# Side-chain replacements in a nanobody against CutA

A binder to this site on CutA, a divalent-cation tolerance protein from Kordiimonadales, faced a problem of mixed chemistry. The surface, formed by strands and their adjoining loops, placed acidic and basic side chains among aromatic and aliphatic ones. Any polar group buried there would have to give up water and find a suitable partner in exchange.

The target sequence was: MQDEDIVQIYMTTDSEDVAIHIATTLVNERLIACANLTSGTRSIYRWDGAIRLDREITIIMKTVKSSAEAAVARANELHTYEVPCIVTLDVTGGHAEYLKWVREQTVPVAVGS

The starting nanobody sequence was: QVQLVESGGGLVQAGGSLRLSCAASGSTDSIRVMGWYRQAPGKQRELVAVINRYGDTLYADSVEGRSTISSDNAKNTVYLQLSSLKPEDTAVYYCNAGGRPYSRGEDGRPYWGQGTQVTVSS

A model of the two together, with the target as the first chain:
Amino acid sequence: MQDEDIVQIYMTTDSEDVAIHIATTLVNERLIACANLTSGTRSIYRWDGAIRLDREITIIMKTVKSSAEAAVARANELHTYEVPCIVTLDVTGGHAEYLKWVREQTVPVAVGS
Amino acid sequence: QVQLVESGGGLVQAGGSLRLSCAASGSTDSIRVMGWYRQAPGKQRELVAVINRYGDTLYADSVEGRSTISSDNAKNTVYLQLSSLKPEDTAVYYCNAGGRPYSRGEDGRPYWGQGTQVTVSS
Repeated sequence: MQDEDIVQIYMTTDSEDVAIHIATTLVNERLIACANLTSGTRSIYRWDGAIRLDREITIIMKTVKSSAEAAVARANELHTYEVPCIVTLDVTGGHAEYLKWVREQTVPVAVGS
Repeated sequence: QVQLVESGGGLVQAGGSLRLSCAASGSTDSIRVMGWYRQAPGKQRELVAVINRYGDTLYADSVEGRSTISSDNAKNTVYLQLSSLKPEDTAVYYCNAGGRPYSRGEDGRPYWGQGTQVTVSS
């Protein structure tokens, strides 16, 4: 996978304010091109012999492969979970002009600022 | 720390009903989910029902249609109404409460009650 290839970052939080803060920060830092936030995610999992049932916000972010590790690290720094769900998925194709736009939004600001 | 106290168990005839209660006390602000589990002699503990702070519920297949879980958040108490009871429902019923594990600044630790016996006779 080449550095300019696109990846999707899937993340969940239990607070819309946290989700918006993370998304806005990463967009402003040009670590991601955009984020889609979806409320109403129901989370079901087992912890220490018990079933947990909770509600979360799902955040889907787009960036380039070369920025993905930094974006994940930054999201983790801002997250309220100690072990958050933050995973990357390869984007194998899509609308060419959209993918070009993602690359343009994740180019670092020129040195010397 | 959280303490859980179950009540409402007892002996009942098949076809009857019981209402179990679980009151939580102590540091209850971090509780996100409460629920009921049961364990019959010689069997593993199994889920009966859970309810979260939003009112979402989930029931085991074996009790669906015959049970209702509800909560009184002002009293930090959950209730399990069991109806159409069968001898197979005989078990010790345990309350469980917990928060989100691995969440900064929150107690995600699960807590268990001592259990209350339900015995269904034929």

All structures and binding outcomes were predictions, with no affinity measurements behind them. Each mutant was built on, and compared with, the best design so far, termed the incumbent. Replacements refer to the binder, and numbering runs sequentially along each chain rather than following an antibody scheme.

## p.Arg32Asn

The predicted effect of p.Arg32Asn in CDR1 on binding was neutral. Arginine had formed salt bridges with target Asp14 and Asp54, whereas asparagine only grazed target Leu53 and Asp54. Binder Arg100 took over both bridges at the expense of other contacts, which may have compensated. The starting design remained the incumbent.

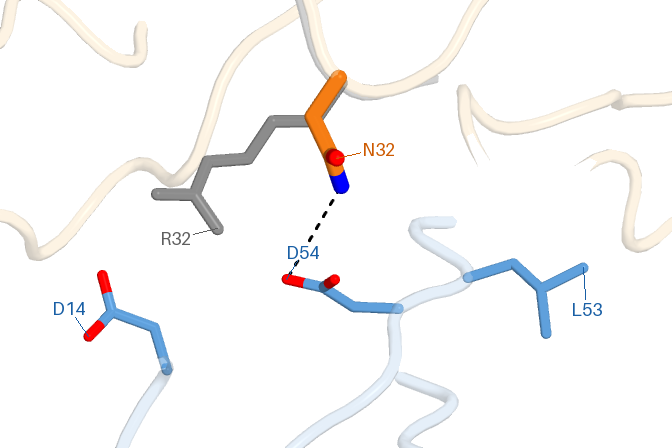
The site of p.Arg32Asn, with the old side chain in gray, the new one in orange, and target Asp14, Leu53 and Asp54 in blue. In every panel, a dashed line is a polar contact in that particular model; a bond that most other predictions lack is treated as absent in the text.

## p.Arg32Lys

For p.Arg32Lys, the computed outcome against the incumbent was a loss. Lysine preserved the charge that had paired with target Asp14 and Asp54, yet no reliable complex emerged, and it was discarded. The contacts did not explain why lysine fared worse than uncharged asparagine.

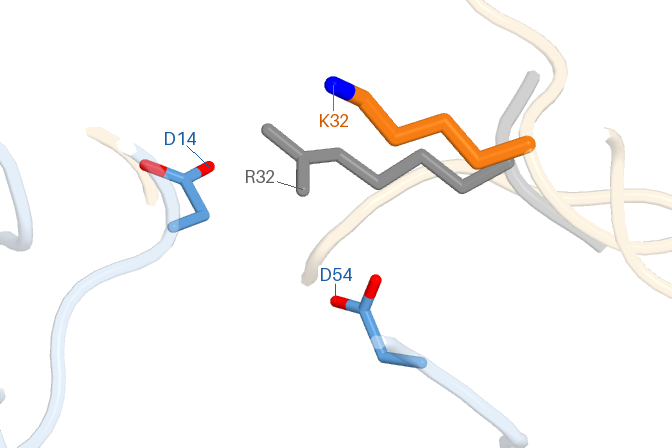
The p.Arg32Lys replacement beside target Asp14 and Asp54.

## p.Tyr102Arg

Evaluated in silico, p.Tyr102Arg in CDR3 appeared to be an upgrade, and this mutant became the incumbent. Tyrosine had rested against target Trp47 and Val83. Arginine lay instead against target Tyr45 and Tyr81, keeping the backbone hydrogen bond to Glu82. Its flat, cationic guanidinium group plausibly suited these aromatic rings, although neighbouring contacts also shifted: binder Pro101 now met target Asp14 and Asp54.

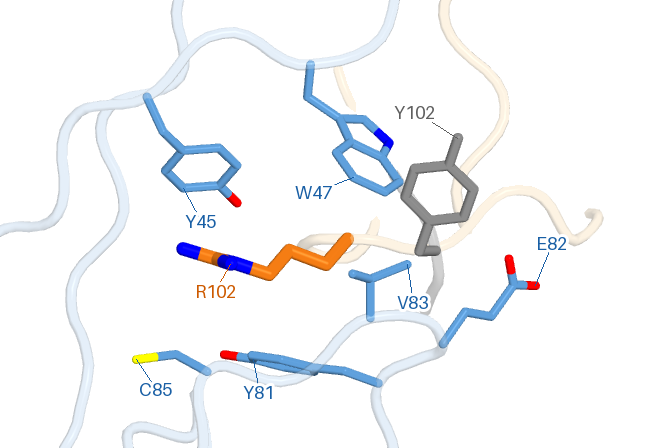
The p.Tyr102Arg replacement among target Tyr45, Trp47, Tyr81, Glu82 and Val83.

## p.Asn52Ser

With p.Asn52Ser in CDR2, predicted binding weakened. Asparagine had hydrogen-bonded to the backbone of target Leu53, while serine merely packed against that residue, probably being too short to make the bond. Although binder Asp56 gained a salt bridge to target Arg42, the mutant was set aside.

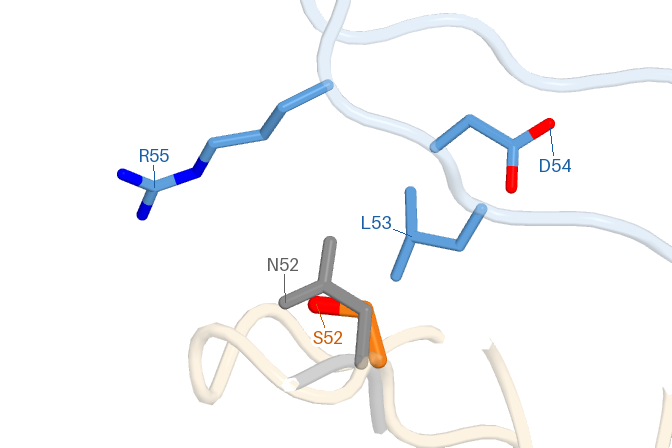
The p.Asn52Ser replacement near target Leu53, Asp54 and Arg55.

## p.Pro101Asp

With p.Pro101Asp in CDR3, the modelled hold on the target was essentially unchanged. Proline had contacted target Asp14, Asp54 and Tyr81. Aspartate instead packed against target Tyr45 and Trp47, hydrogen-bonding to the former and forming a salt bridge with Arg52. The loss of hydrogen bonds from binder Arg100 and Arg104 may have offset these additions, and proline was retained.

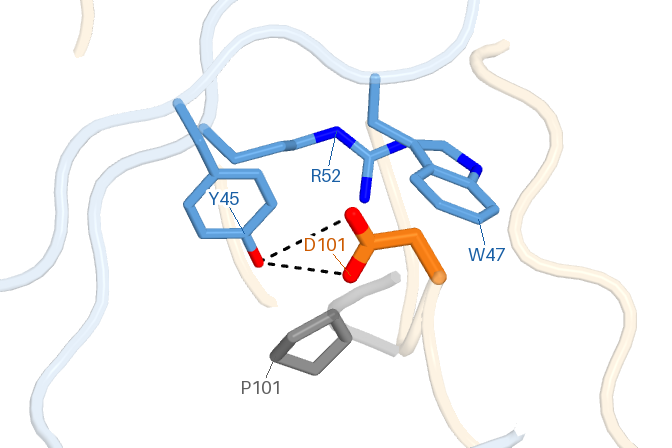
The p.Pro101Asp replacement with target Tyr45, Trp47 and Arg52, the old binder superimposed on the new pose.

## p.Asp56Phe

The effect of p.Asp56Phe in CDR2 on predicted binding was strongly negative. Aspartate had packed against target Leu53 and Arg55 and formed a salt bridge with the latter. Phenylalanine removed that charge and added bulk, either of which could explain the absence of a credible pose. The incumbent stood.

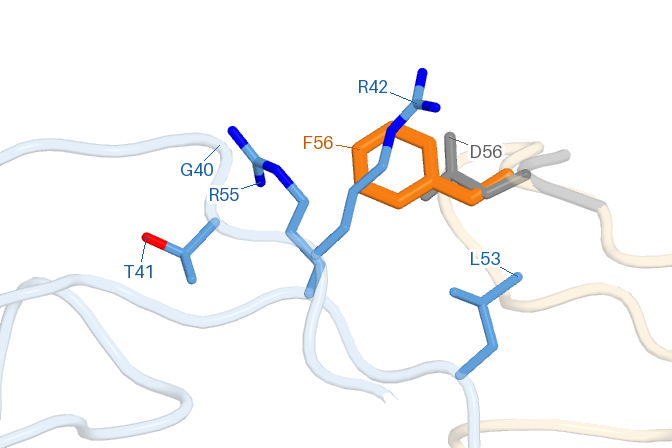
The p.Asp56Phe replacement near target Arg42, Leu53 and Arg55.

## p.Asp56Tyr

Relative to the incumbent, the computed result for p.Asp56Tyr was a large loss. No dependable complex was obtained, suggesting that a hydroxyl on the ring could not substitute for a compact carboxylate beside target Arg55. Aspartate was kept.

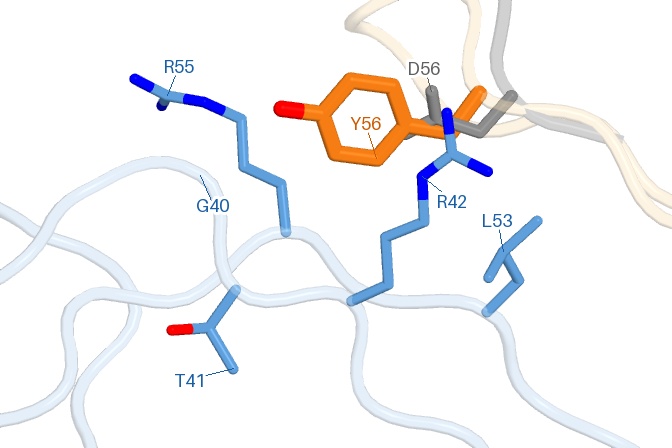
The p.Asp56Tyr replacement near target Arg42, Leu53 and Arg55.

## p.Ser103Tyr

In silico, p.Ser103Tyr in CDR3 appeared to make little difference. Serine had scarcely reached the target, whereas tyrosine packed against target Asp14, Thr80 and Tyr81 and hydrogen-bonded to Asp14. Nearby contacts were traded, however, including the backbone bond from binder Arg104 to target Glu82. Filling this space brought no evident net benefit, and tyrosine was not adopted.

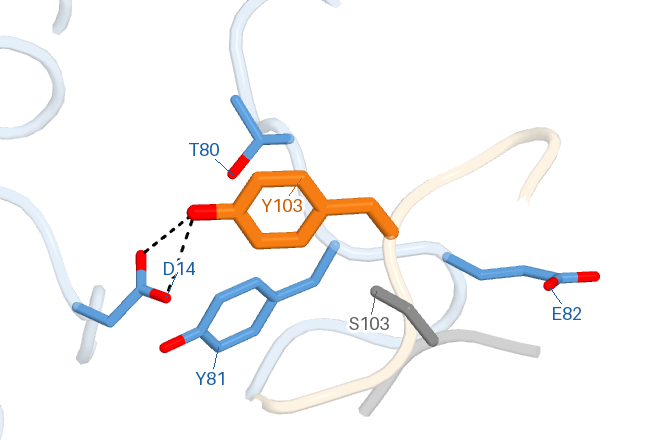
The p.Ser103Tyr replacement among target Asp14, Thr80, Tyr81 and Glu82.

## p.Leu58Ile, p.Ser103Met and p.Pro110Ser

With p.Leu58Ile in CDR2 and p.Ser103Met and p.Pro110Ser in CDR3, predicted binding improved, and all three entered the incumbent. Ile58 kept leucine's contact with target Ile44 and added Leu53. Met103 packed against target Tyr81 and Glu82, which serine had only brushed, and its backbone hydrogen-bonded to Trp47.

Where proline had simply rested on target Asp48, Ser110 hydrogen-bonded to both Asp48 and Arg52. Unlike proline, serine offers a backbone NH and a hydroxyl, a reasonable match for such polar neighbours. The backbone of binder Gly108 also engaged target Arg52. The gain could not be assigned to any one replacement.

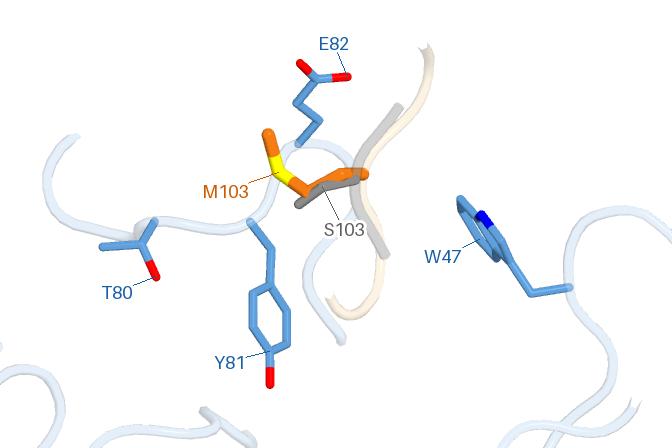
The p.Ser103Met replacement beside target Trp47, Thr80, Tyr81 and Glu82.

## p.Asp56Arg

With p.Asp56Arg, the binder's predicted hold loosened greatly. In the incumbent, aspartate formed salt bridges with both target Arg42 and Arg55. Arginine would have put a long cation beside two others, and the model found no convincing pose. The mutant was dropped. Like the aromatic replacements, it was both larger and no longer acidic, so size and charge could not be separated.

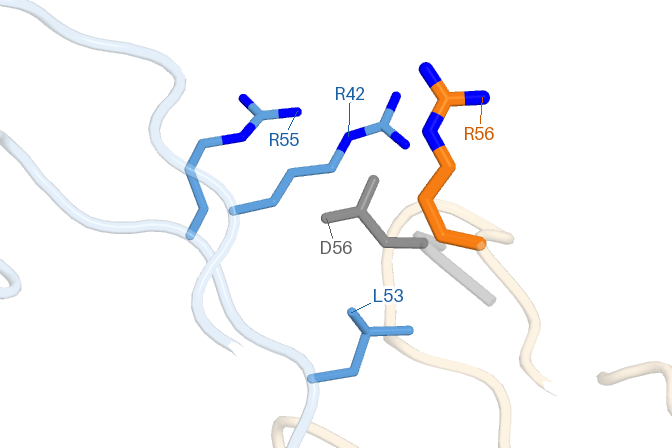
The p.Asp56Arg replacement near target Arg42, Leu53 and Arg55.

## p.Ile58Phe, p.Pro101Val and p.Ser110Ala

The combined effect of p.Ile58Phe, p.Pro101Val and p.Ser110Ala on computed binding was strongly negative. Phenylalanine might have crowded target Ile44 and Leu53, valine removed proline's constraint on the loop, and alanine lacked the hydroxyl available to target Asp48 and Arg52. Without a trustworthy pose or single mutants, the cause remained unresolved. None was carried forward.

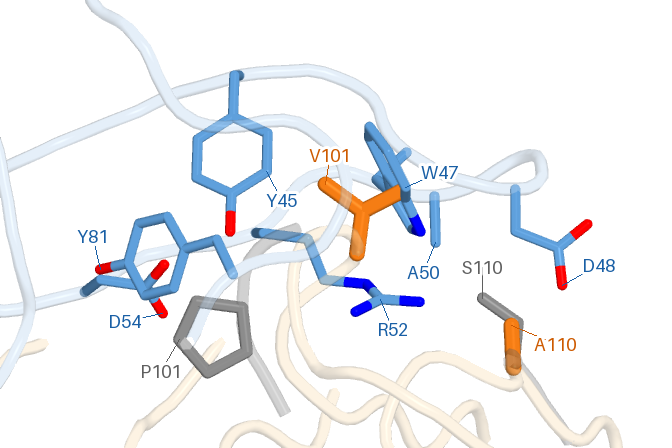
The p.Pro101Val and p.Ser110Ala replacements, superimposed on the earlier design's pose, with target Tyr45, Trp47, Asp48, Arg52, Asp54 and Tyr81.

## p.Pro101Asn

For p.Pro101Asn, the predicted outcome was a gain, making this mutant the incumbent. Asparagine preserved proline's packing against target Asp54 and Tyr81 and added hydrogen bonds to Asp14, Tyr45 and Asp54. Binder Arg32 also recovered its salt bridge to target Asp54. A neutral amide can donate hydrogen bonds to carboxylates, which may explain why asparagine helped where the similarly sized aspartate had not.

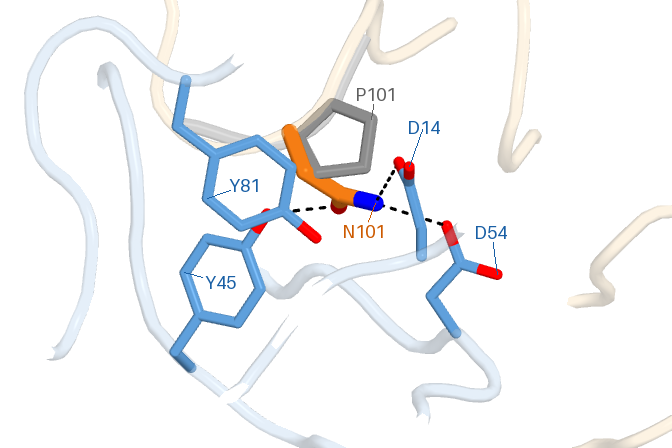
The p.Pro101Asn replacement among target Asp14, Tyr45, Asp54 and Tyr81.

## p.Asp29Tyr, p.Ser30Arg and p.Asn96Ile

Modelled together, p.Asp29Tyr and p.Ser30Arg in CDR1 and p.Asn96Ile in CDR3 appeared to be a downgrade. Neither CDR1 position contacted the target consistently, before or after. Ile96 packed against target Ala50, which asparagine had hardly touched, but binder Asn101 lost its hydrogen bonds to target Asp14 and Asp54. That indirect cost, traceable to no single replacement, may have outweighed the new contacts. The incumbent was retained.

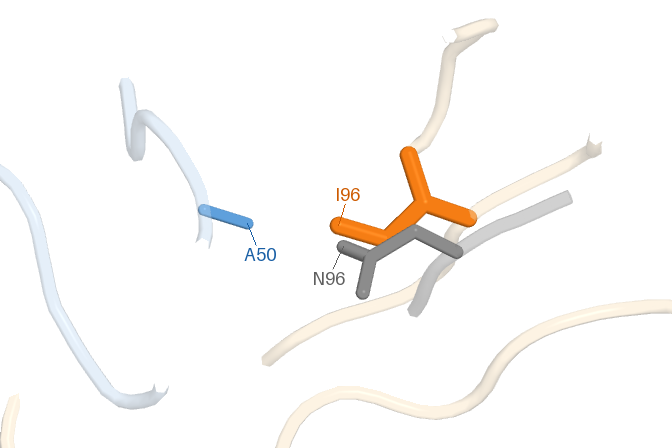
The p.Asn96Ile replacement beside target Ala50.

## p.Thr57Val, p.Asn101Asp and p.Arg102Gly

With p.Thr57Val in CDR2, p.Asn101Asp and p.Arg102Gly, predicted binding weakened. Position 57 remained marginal to the interface. Asp101 kept the hydrogen bond to target Tyr45 but lost those to Asp14 and Asp54, as would be expected between like charges. Gly102 kept the backbone bond to target Glu82 while giving up arginine's packing against Tyr45, Trp47, Tyr81 and Val83. Either CDR3 change could have contributed, and the set was rejected.

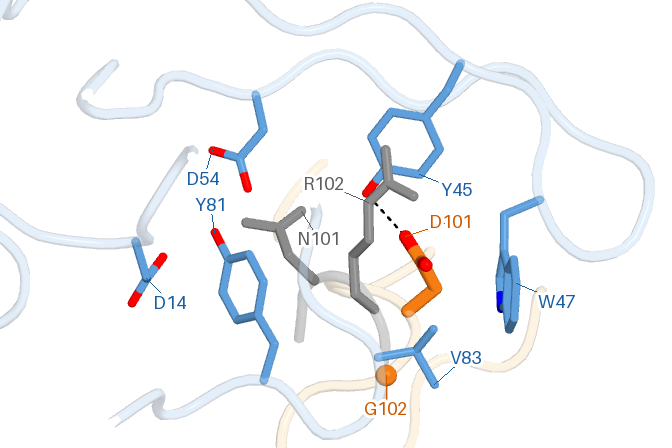
The p.Arg102Gly and p.Asn101Asp replacements with target Asp14, Tyr45, Trp47, Asp54, Tyr81 and Val83.

## p.Ser110Trp

With p.Ser110Trp, the modelled hold on the target loosened sharply. Serine had hydrogen-bonded to target Asp48 and Arg52, and the tryptophan mutant could not be placed with confidence. The indole was probably too large for this polar niche, and serine stayed.

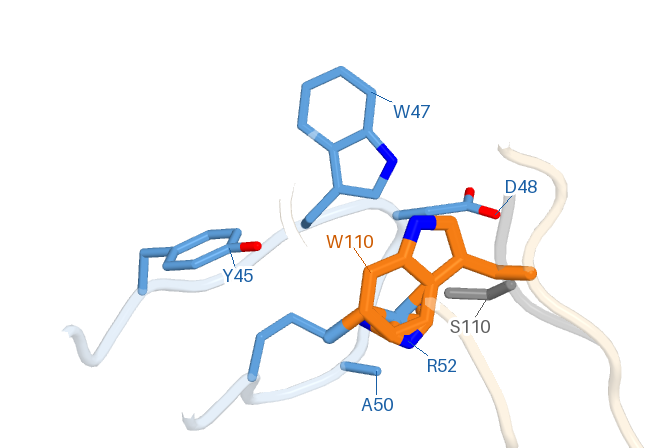
The p.Ser110Trp replacement near target Tyr45, Trp47, Asp48, Ala50 and Arg52.

## p.Ile58Val, p.Arg102Tyr and p.Arg104Tyr

The joint effect of p.Ile58Val, p.Arg102Tyr and p.Arg104Tyr on predicted binding was neutral. Val58 kept contact with target Leu53 but lost Ile44, and Tyr102 retained only Trp47 among arginine's partners. In CDR3, Tyr104 exchanged a backbone bond to target Glu82 for packing against Tyr81. New contacts from binder Leu47 and Val50 to target Ile51, and from binder Arg100 to target Asp14, may have compensated. The incumbent was unchanged.

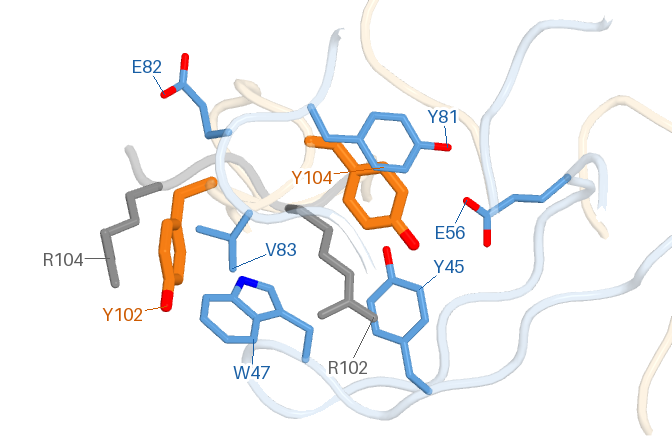
The p.Arg102Tyr and p.Arg104Tyr replacements with target Tyr45, Trp47, Tyr81, Glu82 and Val83, the old binder superimposed on the new pose.

## The resulting design and the demands of the site

The best design carried p.Leu58Ile, p.Pro101Asn, p.Tyr102Arg, p.Ser103Met and p.Pro110Ser. It was predicted to bind far better than the starting nanobody, with moderate confidence in the modelled interface.

Its sequence was: QVQLVESGGGLVQAGGSLRLSCAASGSTDSIRVMGWYRQAPGKQRELVAVINRYGDTIYADSVEGRSTISSDNAKNTVYLQLSSLKPEDTAVYYCNAGGRNRMRGEDGRSYWGQGTQVTVSS

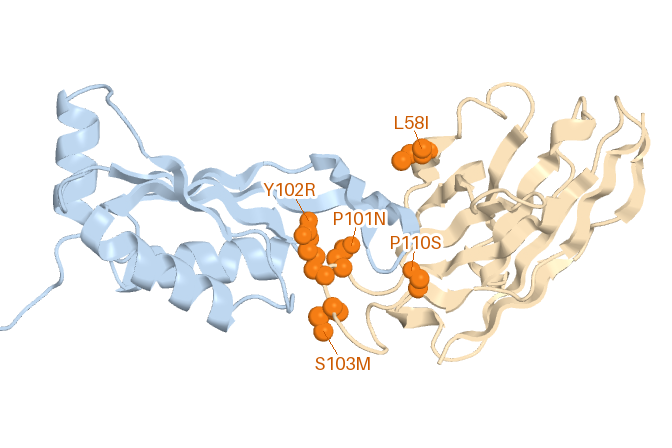
The whole final complex, with the target in pale blue, the binder in pale orange and the side chains that differ from the start as orange spheres.

In CDR3, the predictions favored a neutral amide at position 101, facing target Asp14, Tyr45 and Asp54, and arginine at 102, against the target's aromatic residues and backbone-bonded to Glu82 and Val83. The advantage of arginine depended on context, since a combination restoring tyrosine held level. Methionine at 103 and a small hydroxyl-bearing residue at 110 fitted well, although their benefit was seen only together with Ile58.

In CDR2, the models favored asparagine at 52 for the backbone of target Leu53, aspartate at 56 for target Arg42 and Arg55, and an aliphatic residue at 58 beside target Ile44 and Leu53. Binder Arg32 paired with the target's acids, though asparagine was tolerated there. The predictions argued against lysine at 32, serine at 52, tryptophan at 110 and, repeatedly, any exchange of Asp56 for a bulky aromatic or basic side chain.